The target is a TrbG/VirB9 family P-type conjugative transfer protein from an unclassified Rickettsia, and the sequence used may represent a single domain. Proteins of this family are components of type IV secretion systems.

Target sequence: MMKFKKFLQLLSLFLFIDITHAYDINHIGYGKEIPLTKDYRIRQYLYNPNEIFLLVIHHGFQSYIEVEKSEAIQTISLGDSYSWSINVLDNRVFIKSLEKYLQTNMTIITNKRIYQFDLVSKELDEYKERDFVYAIKFSYL

The site comprises an exposed β-strand edge, a neighboring sheet face, several loops and a helical region near the N terminus. The binder is a 72-residue minibinder with one strand and three helices.

Starting binder sequence: EVIIVRFDEEGDEAFLEAFVDALEKAIEDNDTNIIGEETFRRIVEPYSKSKGLSPELKERLLRAYEAFKAAQ

Predicted complex (target, then binder):
């Protein structure tokens, strides 16, 4: 009985590796903005469980992600967290970059949904002030 | 309370534990919209060669993956 359980565990590990190697995950594209806000610095997306959302953070500024009002944020994970400041208030995640020119991923787990983001840190360019993102919000089906 | 998980070996397991807990609850609730199959793979792929994850956790992730794949 103990050897049979070990065999099943080893088989599961082997299948787990096969699953992660069998697909080209580079096909996941970024979610596209919906032009529903009056201010272009407030970006609205349609939530899709198969999409990654790009958030550009400008060094020295704060941006936030807003999930649905009834969602409870439970876990936030960062691939590289030493250079990012994260604060949660209700259904909002406030983010600051502590350095320029960083890239990482971020996952937000709520009681309803899992959100996947790529975070990019830039310096705000005078000629590209329209690139500044104050807030990211979502619509839901 | 919100748990912020930072990248390291201990944080990797804590995150995957929270992730699989969320998936298992969604399966119990018949919630098929919590995550998509492709995003699931995107999240777990960095851990495919991880040496620090327990076999039990990997088995739970596999079961959750198959459940969500079947519901898609």
């Amino acid at each position: 009985m103990m050897k049979f359980k070990k065999f099943l565990q080893l088989l599961s590990l082997f299948l787990f590796i096969d699953i992660t190697h069998a697909y080209d995950i580079n096909h996941i594209g970024y979610g596209k903005e919906i032009p529903l806000t009056k201010d272009y610095r407030i970006r609205q997306y349609l939530y899709n469980p198969n999409e990654i959302f790009l958030l550009v953070i400008h060094h020295g500024f704060q941006s936030y992600i807003e999930v649905e009002k009834s969602e409870a944020i439970q876990t936030i994970s960062l691939g590289d967290s030493y250079s990012w400041s994260i604060n949660v208030l209700d259904n909002r995640v406030f983010i600051k970059s502590l350095e320029k020119y960083l890239q990482t991923n971020m996952t937000i787990i709520t009681n309803k949904r899992i959100y996947q983001f790529d975070l990019v840190s830039k310096e705000l360019d005078e000629y590209k002030e329209r690139d500044f993102v104050y807030a990211i919000k979502f619509s839901y089906l | 309370e919100v748990i912020i998980v930072r990248f390291d070996e201990e944080g990797d397991e804590a995150f995957l534990e929270a992730f699989v807990d969320a998936l298992e609850k969604a399966i119990e609730d018949n919630d098929t919209n919590i995550i998509g199959e492709e995003t699931f793979r995107r999240i777990v792929e960095p851990y495919s060669k991880s040496k620090g994850l327990s076999p039990e956790l990997k088995e739970r992730l596999l079961r959750a993956y198959e459940a969500f794949k079947a519901a898609q």

At the start, the binder strand pairs with target Q74, I76 and L78, and helix 1 rests on target T107, I109 and I114. Helix 2 begins at target P49 and N50, while helix 3 lies along the target's N-terminal region. All structures and outcomes here are computed, and none has been confirmed by experiment. Each trial is compared with the template, the best design up to that point. Mutations always refer to the binder.

## Trial 1: I34F

I34F ranks lower than the template. Binder I34, in the loop before helix 2, lies against target K112, R113 and I114 and forms backbone hydrogen bonds with target Y47 and I114. The variant cannot be placed reliably, so its contacts are unknown. A bulky ring may fit this spot less well than isoleucine.

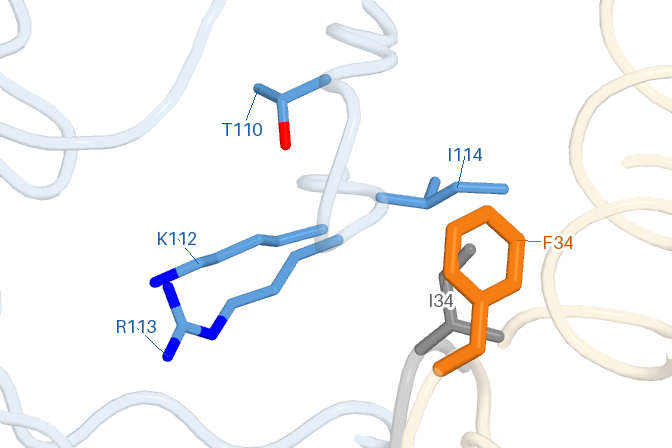
I34F beside target T110, K112, R113 and I114, with the old side chain in gray, the new one in orange and target residues in blue. These views use one predicted model apiece and draw its polar contacts as dashes; the text follows the consensus of the predictions, so the two can differ.

## Trial 2: K69L

K69L leaves predicted affinity essentially unchanged. Neither side chain makes a lasting target contact from this helix 3 position. Elsewhere, binder F7 and T39 gain contacts while S48 and K58 lose some, with no net benefit, and the template is retained.

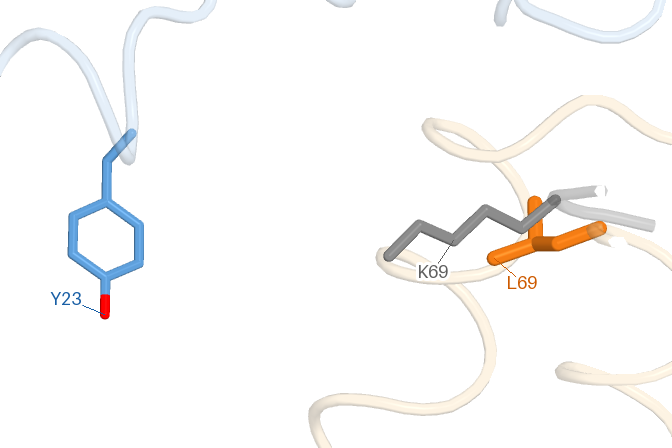
K69L near target Y23.

## Trial 3: V44Q

With V44Q, the modelled interaction gets weaker. Binder V44 in helix 2 only grazes target T20, and the variant has no dependable docked structure. So light a contact does not explain the loss, although a longer, polar side chain might disturb how the helix sits.

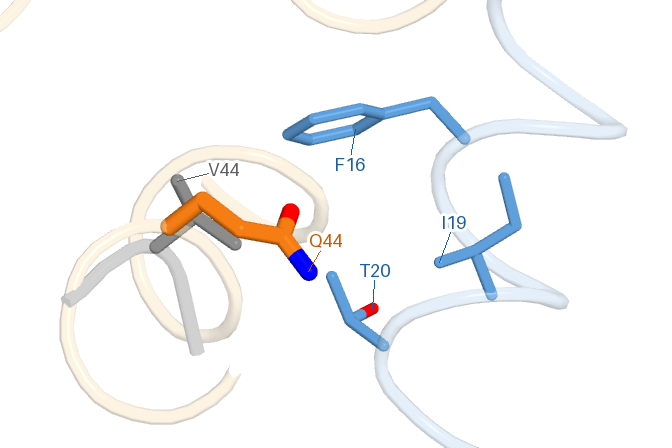
V44Q with target F16, I19 and T20, the variant superimposed on the template's pose.

## Trial 4: E59D

E59D is expected to reduce affinity. Binder E59 in helix 3 touches target S12, whereas the variant's position on the target is uncertain. Aspartate keeps the charge but is shorter and less favorable in helices, and either difference could contribute.

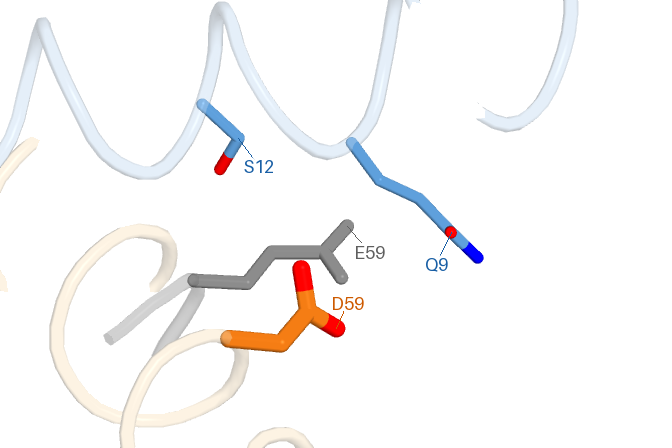
E59D near target Q9 and S12.

## Trial 5: E38P

E38P ranks level with the template and is not adopted. Near the start of helix 2, binder E38 leans on target I28 and makes a backbone hydrogen bond to target N50. Proline gives up both but rests against N50, and binder E59 loses contact with target S12. Proline is often tolerated in a helix's first turn, and the result suggests that glutamate offers little net benefit here.

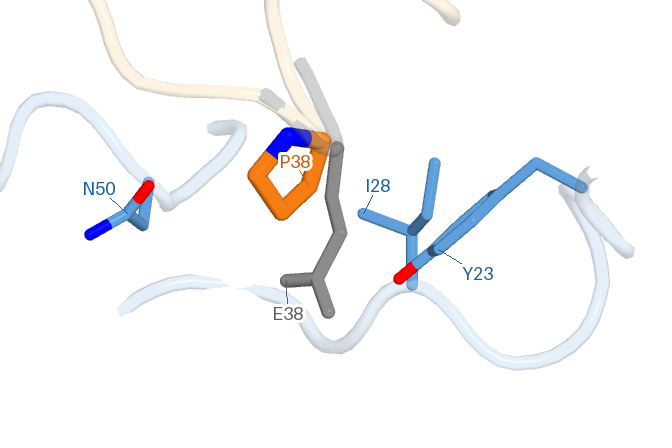
E38P with target Y23, I28 and N50.

## Trial 6: R42D

Predicted affinity falls sharply with R42D. Binder R42 extends from helix 2 to target I28 and I52, and no credible complex emerges without it. Aspartate lacks the reach for that packing and would bring a negative charge near target D118, which plausibly adds repulsion.

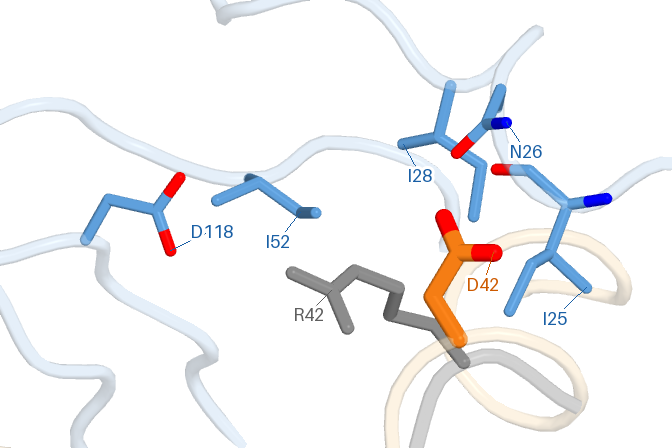
R42D with target I25, N26, I28, I52 and D118, the variant overlaid on the template's pose.

## Trial 7: I3M, L23F and E45L

Together, I3M, L23F and E45L come out far behind in the prediction. In the template, binder I3 pairs through its backbone with target Q74 and I76, L23 in helix 1 brushes target I114, and E45 in helix 2 meets target I25. The variant is not docked with any certainty, and the loss cannot be assigned to one mutation.

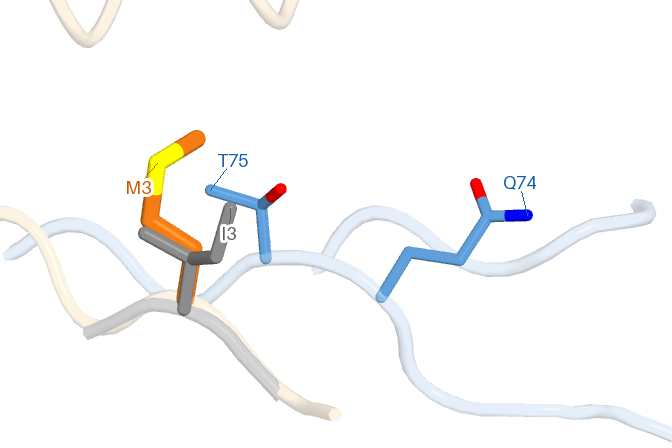
I3M beside target Q74 and T75.

## Trial 8: V2E, V5A and R41Y

The combination of V2E, V5A and R41Y ranks much lower. Binder V2 sits among target I73, I76 and V88, V5 pairs with target I76 and L78 while touching S77, and R41 in helix 2 lies on target Y23. No reliable arrangement is found for the variant. A charge in the hydrophobic patch and alanine's weak strand preference are both plausible costs, but none of the mutations is tested alone.

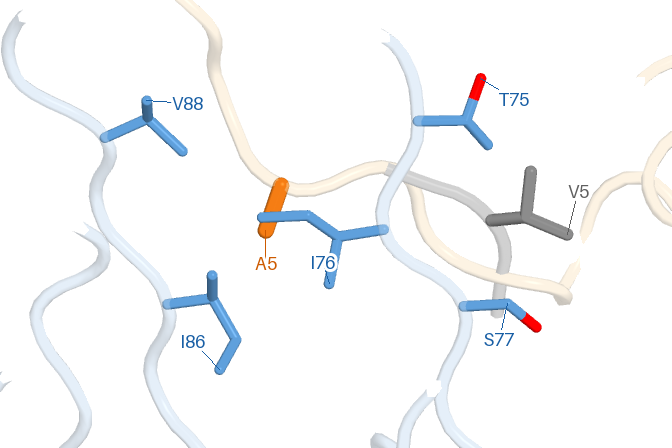
V5A with target T75, I76, S77, I86 and V88, the variant aligned to the template's pose.

## Trial 9: N33I

N33I comes out behind in the prediction. Binder N33, in the loop before helix 2, contacts target P49, and the variant's placement is unresolved. Asparagine can adopt loop conformations that β-branched isoleucine disfavors, so the cost may lie in loop shape.

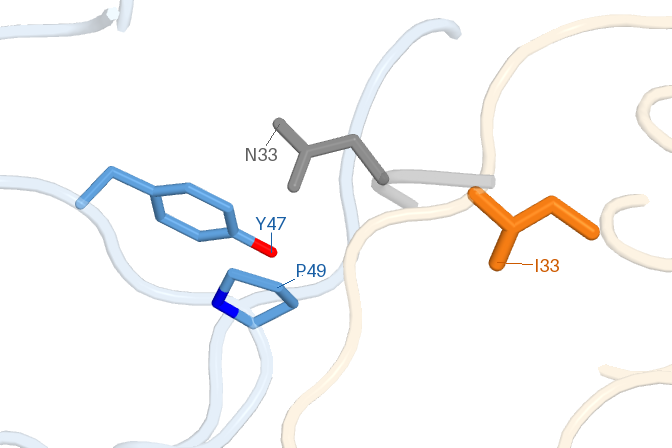
N33I near target Y47 and P49, the variant superimposed on the template's pose.

## Trial 10: E38K

Predicted affinity rises substantially with E38K, and this variant becomes the template. Lysine keeps the backbone hydrogen bond to target N50 and trades contact with target I28 for packing on I52. It also forms a hydrogen bond to the backbone of target G29 and a salt bridge with target E51.

The binder shifts on the target: T39 engages target N50 and E51, while I34 releases target Y47, K112 and R113. Since proline at position 38 changes little, the gain probably comes from what the long, positive side chain adds, more than from removing the acid.

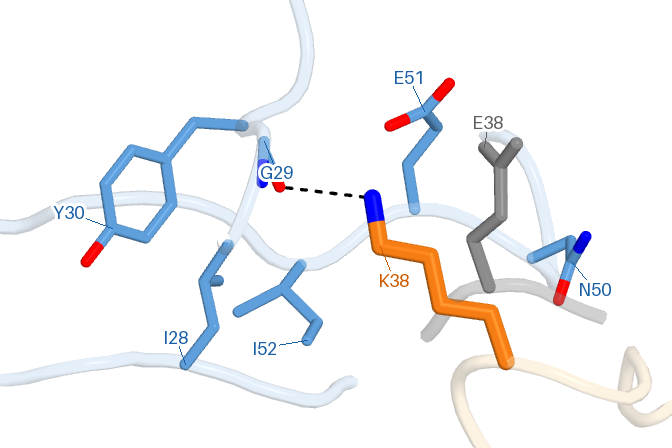
E38K with target I28, G29, Y30, N50, E51 and I52.

## Trial 11: F15V

F15V is expected to reduce affinity greatly. From helix 1, binder F15 covers target S77, T107 and I109 on the sheet face. With valine, the model finds no convincing complex. The smaller side chain probably cannot span this surface, and it is also less suited to a helix.

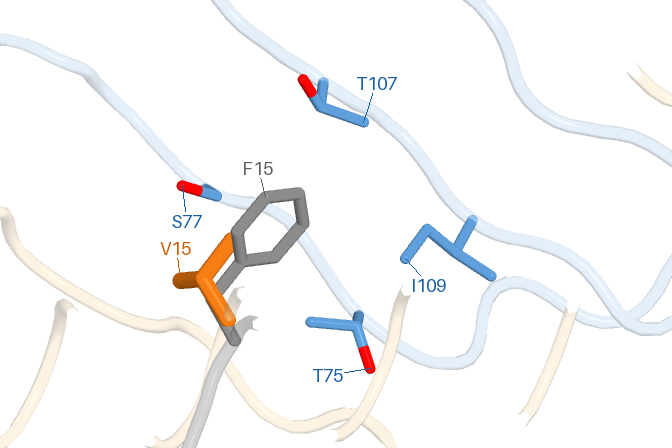
F15V with target T75, S77, T107 and I109.

## Trial 12: F68Y

F68Y ranks higher and is carried forward. Neither ring contacts the target consistently from this helix 3 position. Elsewhere, binder F7 gains packing on target L78, and binder I35 loses it on target I114. These contacts do not explain the improvement, and any effect of the added hydroxyl is presumably indirect.

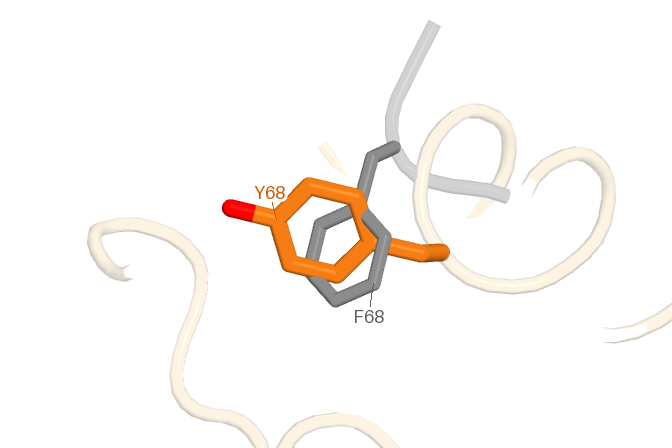
F68Y, with no target residue close enough to be drawn.

## Trial 13: T39N

The modelled interaction weakens with T39N. Binder T39 in helix 2 hydrogen-bonds to the backbone of target P49, bonds through its own backbone to N50, and touches N50 and E51. Asparagine keeps the P49 bond and reaches the E51 backbone and Q116, but loses the bond to N50.

Binder I34 regains some contacts, yet K38 lets go of target G29 and I52, and R42 leaves target Q116. The compact threonine may be better at holding these neighbors in position.

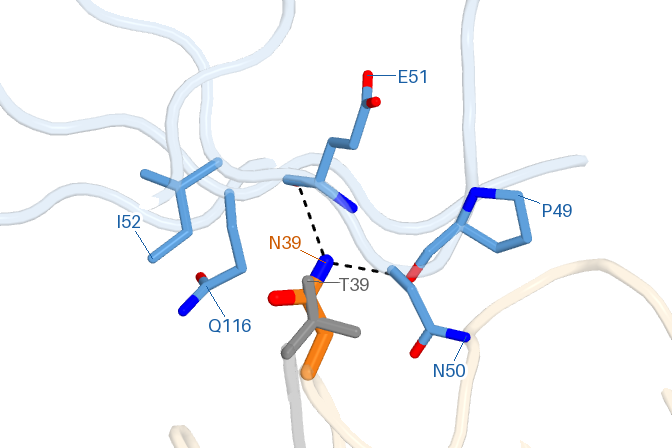
T39N with target P49, N50, E51, I52 and Q116.

## Trial 14: E1R, I3K and V5Y

E1R, I3K and V5Y together are expected to enhance affinity, and all enter the template. Binder position 1 still only skims target Q74, and K3 preserves the backbone pairing with target Q74 and I76. Y5 remains paired with target I76 and L78, but its side chain lies on T75, whereas valine's touches S77.

Further along, binder R6 gains contact with target L78 and a hydrogen bond to the backbone of W84, and F7 pairs with target L78. Binder A18 loses contact with target T75. More extensive strand pairing may underlie the gain, though no single mutation can be credited.

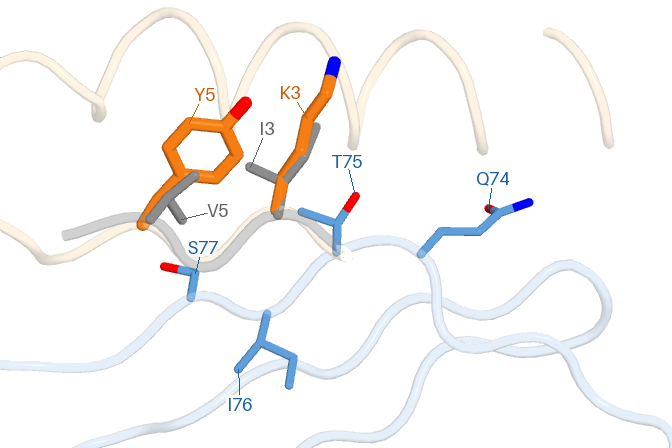
V5Y and I3K along target Q74, T75, I76 and S77.

## Trial 15: E13R

E13R makes no appreciable difference to the ranking, and the template stands. Neither residue holds a target contact from this helix 1 position, which may be why charge reversal is tolerated. Binder F7 loses its pairing with target L78 and contact with N105, and binder I43 leaves target Q116, without evident cost.

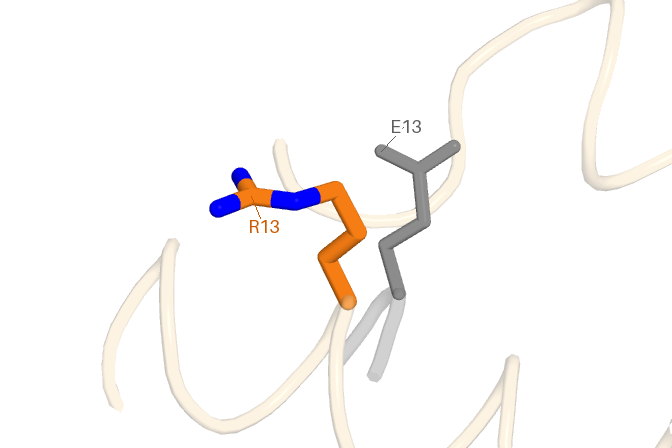
E13R, with no target residue near enough to appear.

## Trial 16: A22L, N33I and L62G

With A22L, N33I and L62G, the modelled interaction gets much weaker. In helix 1, binder L22 packs against target I109, which alanine only approaches, and I33 lies on target I114 instead of P49. In helix 3, glycine removes the contacts of binder L62 with target L13 and F16.

Binder F7 gains a backbone bond with target D80 but leaves N105, I43 leaves target Q116, and binder Y47 loses its hydrogen bond to target S77. N33I is unfavorable alone on an earlier template, and glycine could also destabilize helix 3, but the contributions cannot be separated.

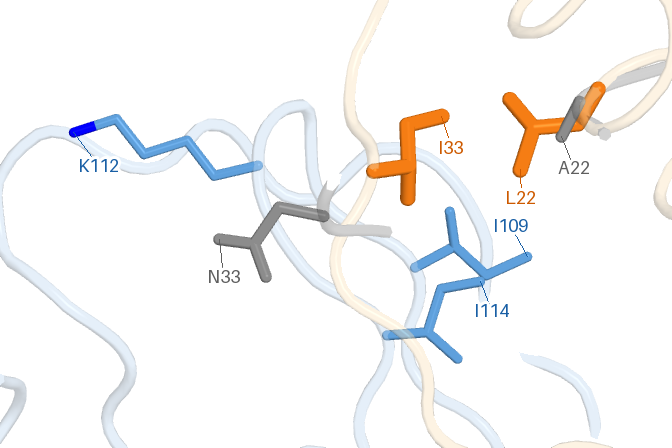
N33I and A22L with target I109, K112 and I114, the template overlaid on the variant's pose.

## Trial 17: R6G, F7N and K38R

R6G, F7N and K38R come out even in the prediction and are not kept. At the end of the binder strand, glycine replaces the contacts of R6 with target L78, S81 and W84 by a backbone hydrogen bond to S81. Binder N7 gives up the ring's packing on target S77, L78, G79 and N105 and the backbone pairing with L78, instead bonding to D80 and touching Y82.

Binder R38 retains the links to target G29, N50 and I52, but not the E51 salt bridge. Binder I34 recovers contacts with target Y47 and I114, while binder I43 and Y47 lose theirs with target Q116 and S77, respectively. Gains and losses may offset one another.

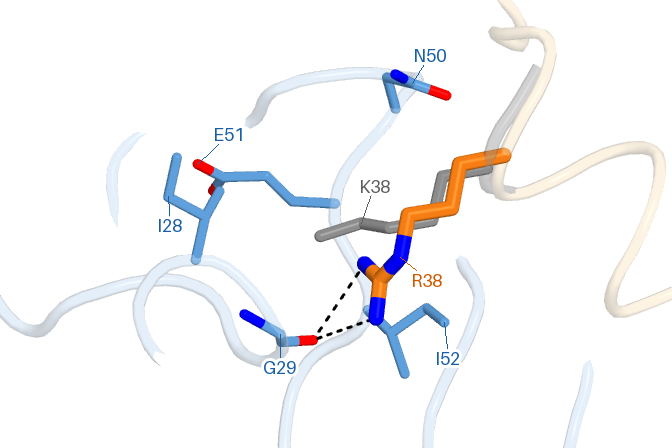
K38R with target I28, G29, N50, E51 and I52.

## Final design

The best design is the trial 14 variant, carrying E1R, I3K, V5Y, E38K and F68Y. It ranks far above the start, and its interface is predicted with confidence.

Final binder sequence: RVKIYRFDEEGDEAFLEAFVDALEKAIEDNDTNIIGEKTFRRIVEPYSKSKGLSPELKERLLRAYEAYKAAQ

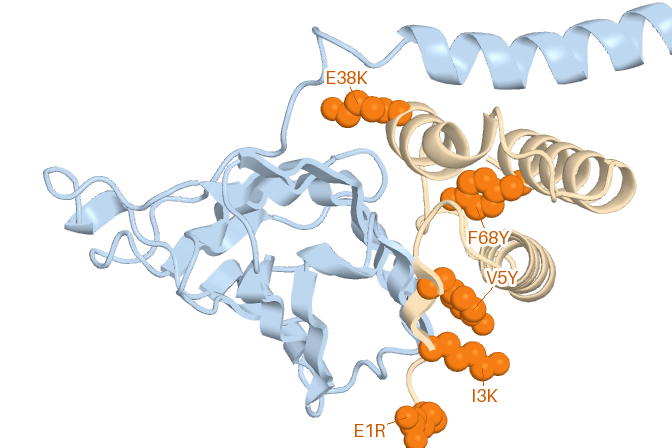
The final complex, with the target in pale blue, the binder in pale orange and side chains that differ from the start as orange spheres.

## What the predictions favor

The predictions favor a binder strand paired along target Q74, I76 and L78. Hydrophobic V2 and I4 meet target I73, I76, I86 and V88, while K3 and Y5 are accommodated with the pairing intact. The sheet face around target T107 and I109 favors a large hydrophobic side chain such as binder F15.

In helix 2, the clearest gain comes from a long, positive side chain at position 38, reaching target G29, E51 and I52. Threonine is preferred to asparagine at 39, against target P49 and N50. Arginine suits position 42, where it packs on target I52 and, in the final model, forms a salt bridge with target D118. In helix 3, L62 covers target L13 and F16, although its importance is not isolated, and Y68 is favored for reasons that remain unclear.

The changes most strongly disfavored on their own are aspartate at binder position 42 and valine at 15. The predictions also argue against isoleucine at 33, phenylalanine at 34, glutamine at 44 and aspartate at 59.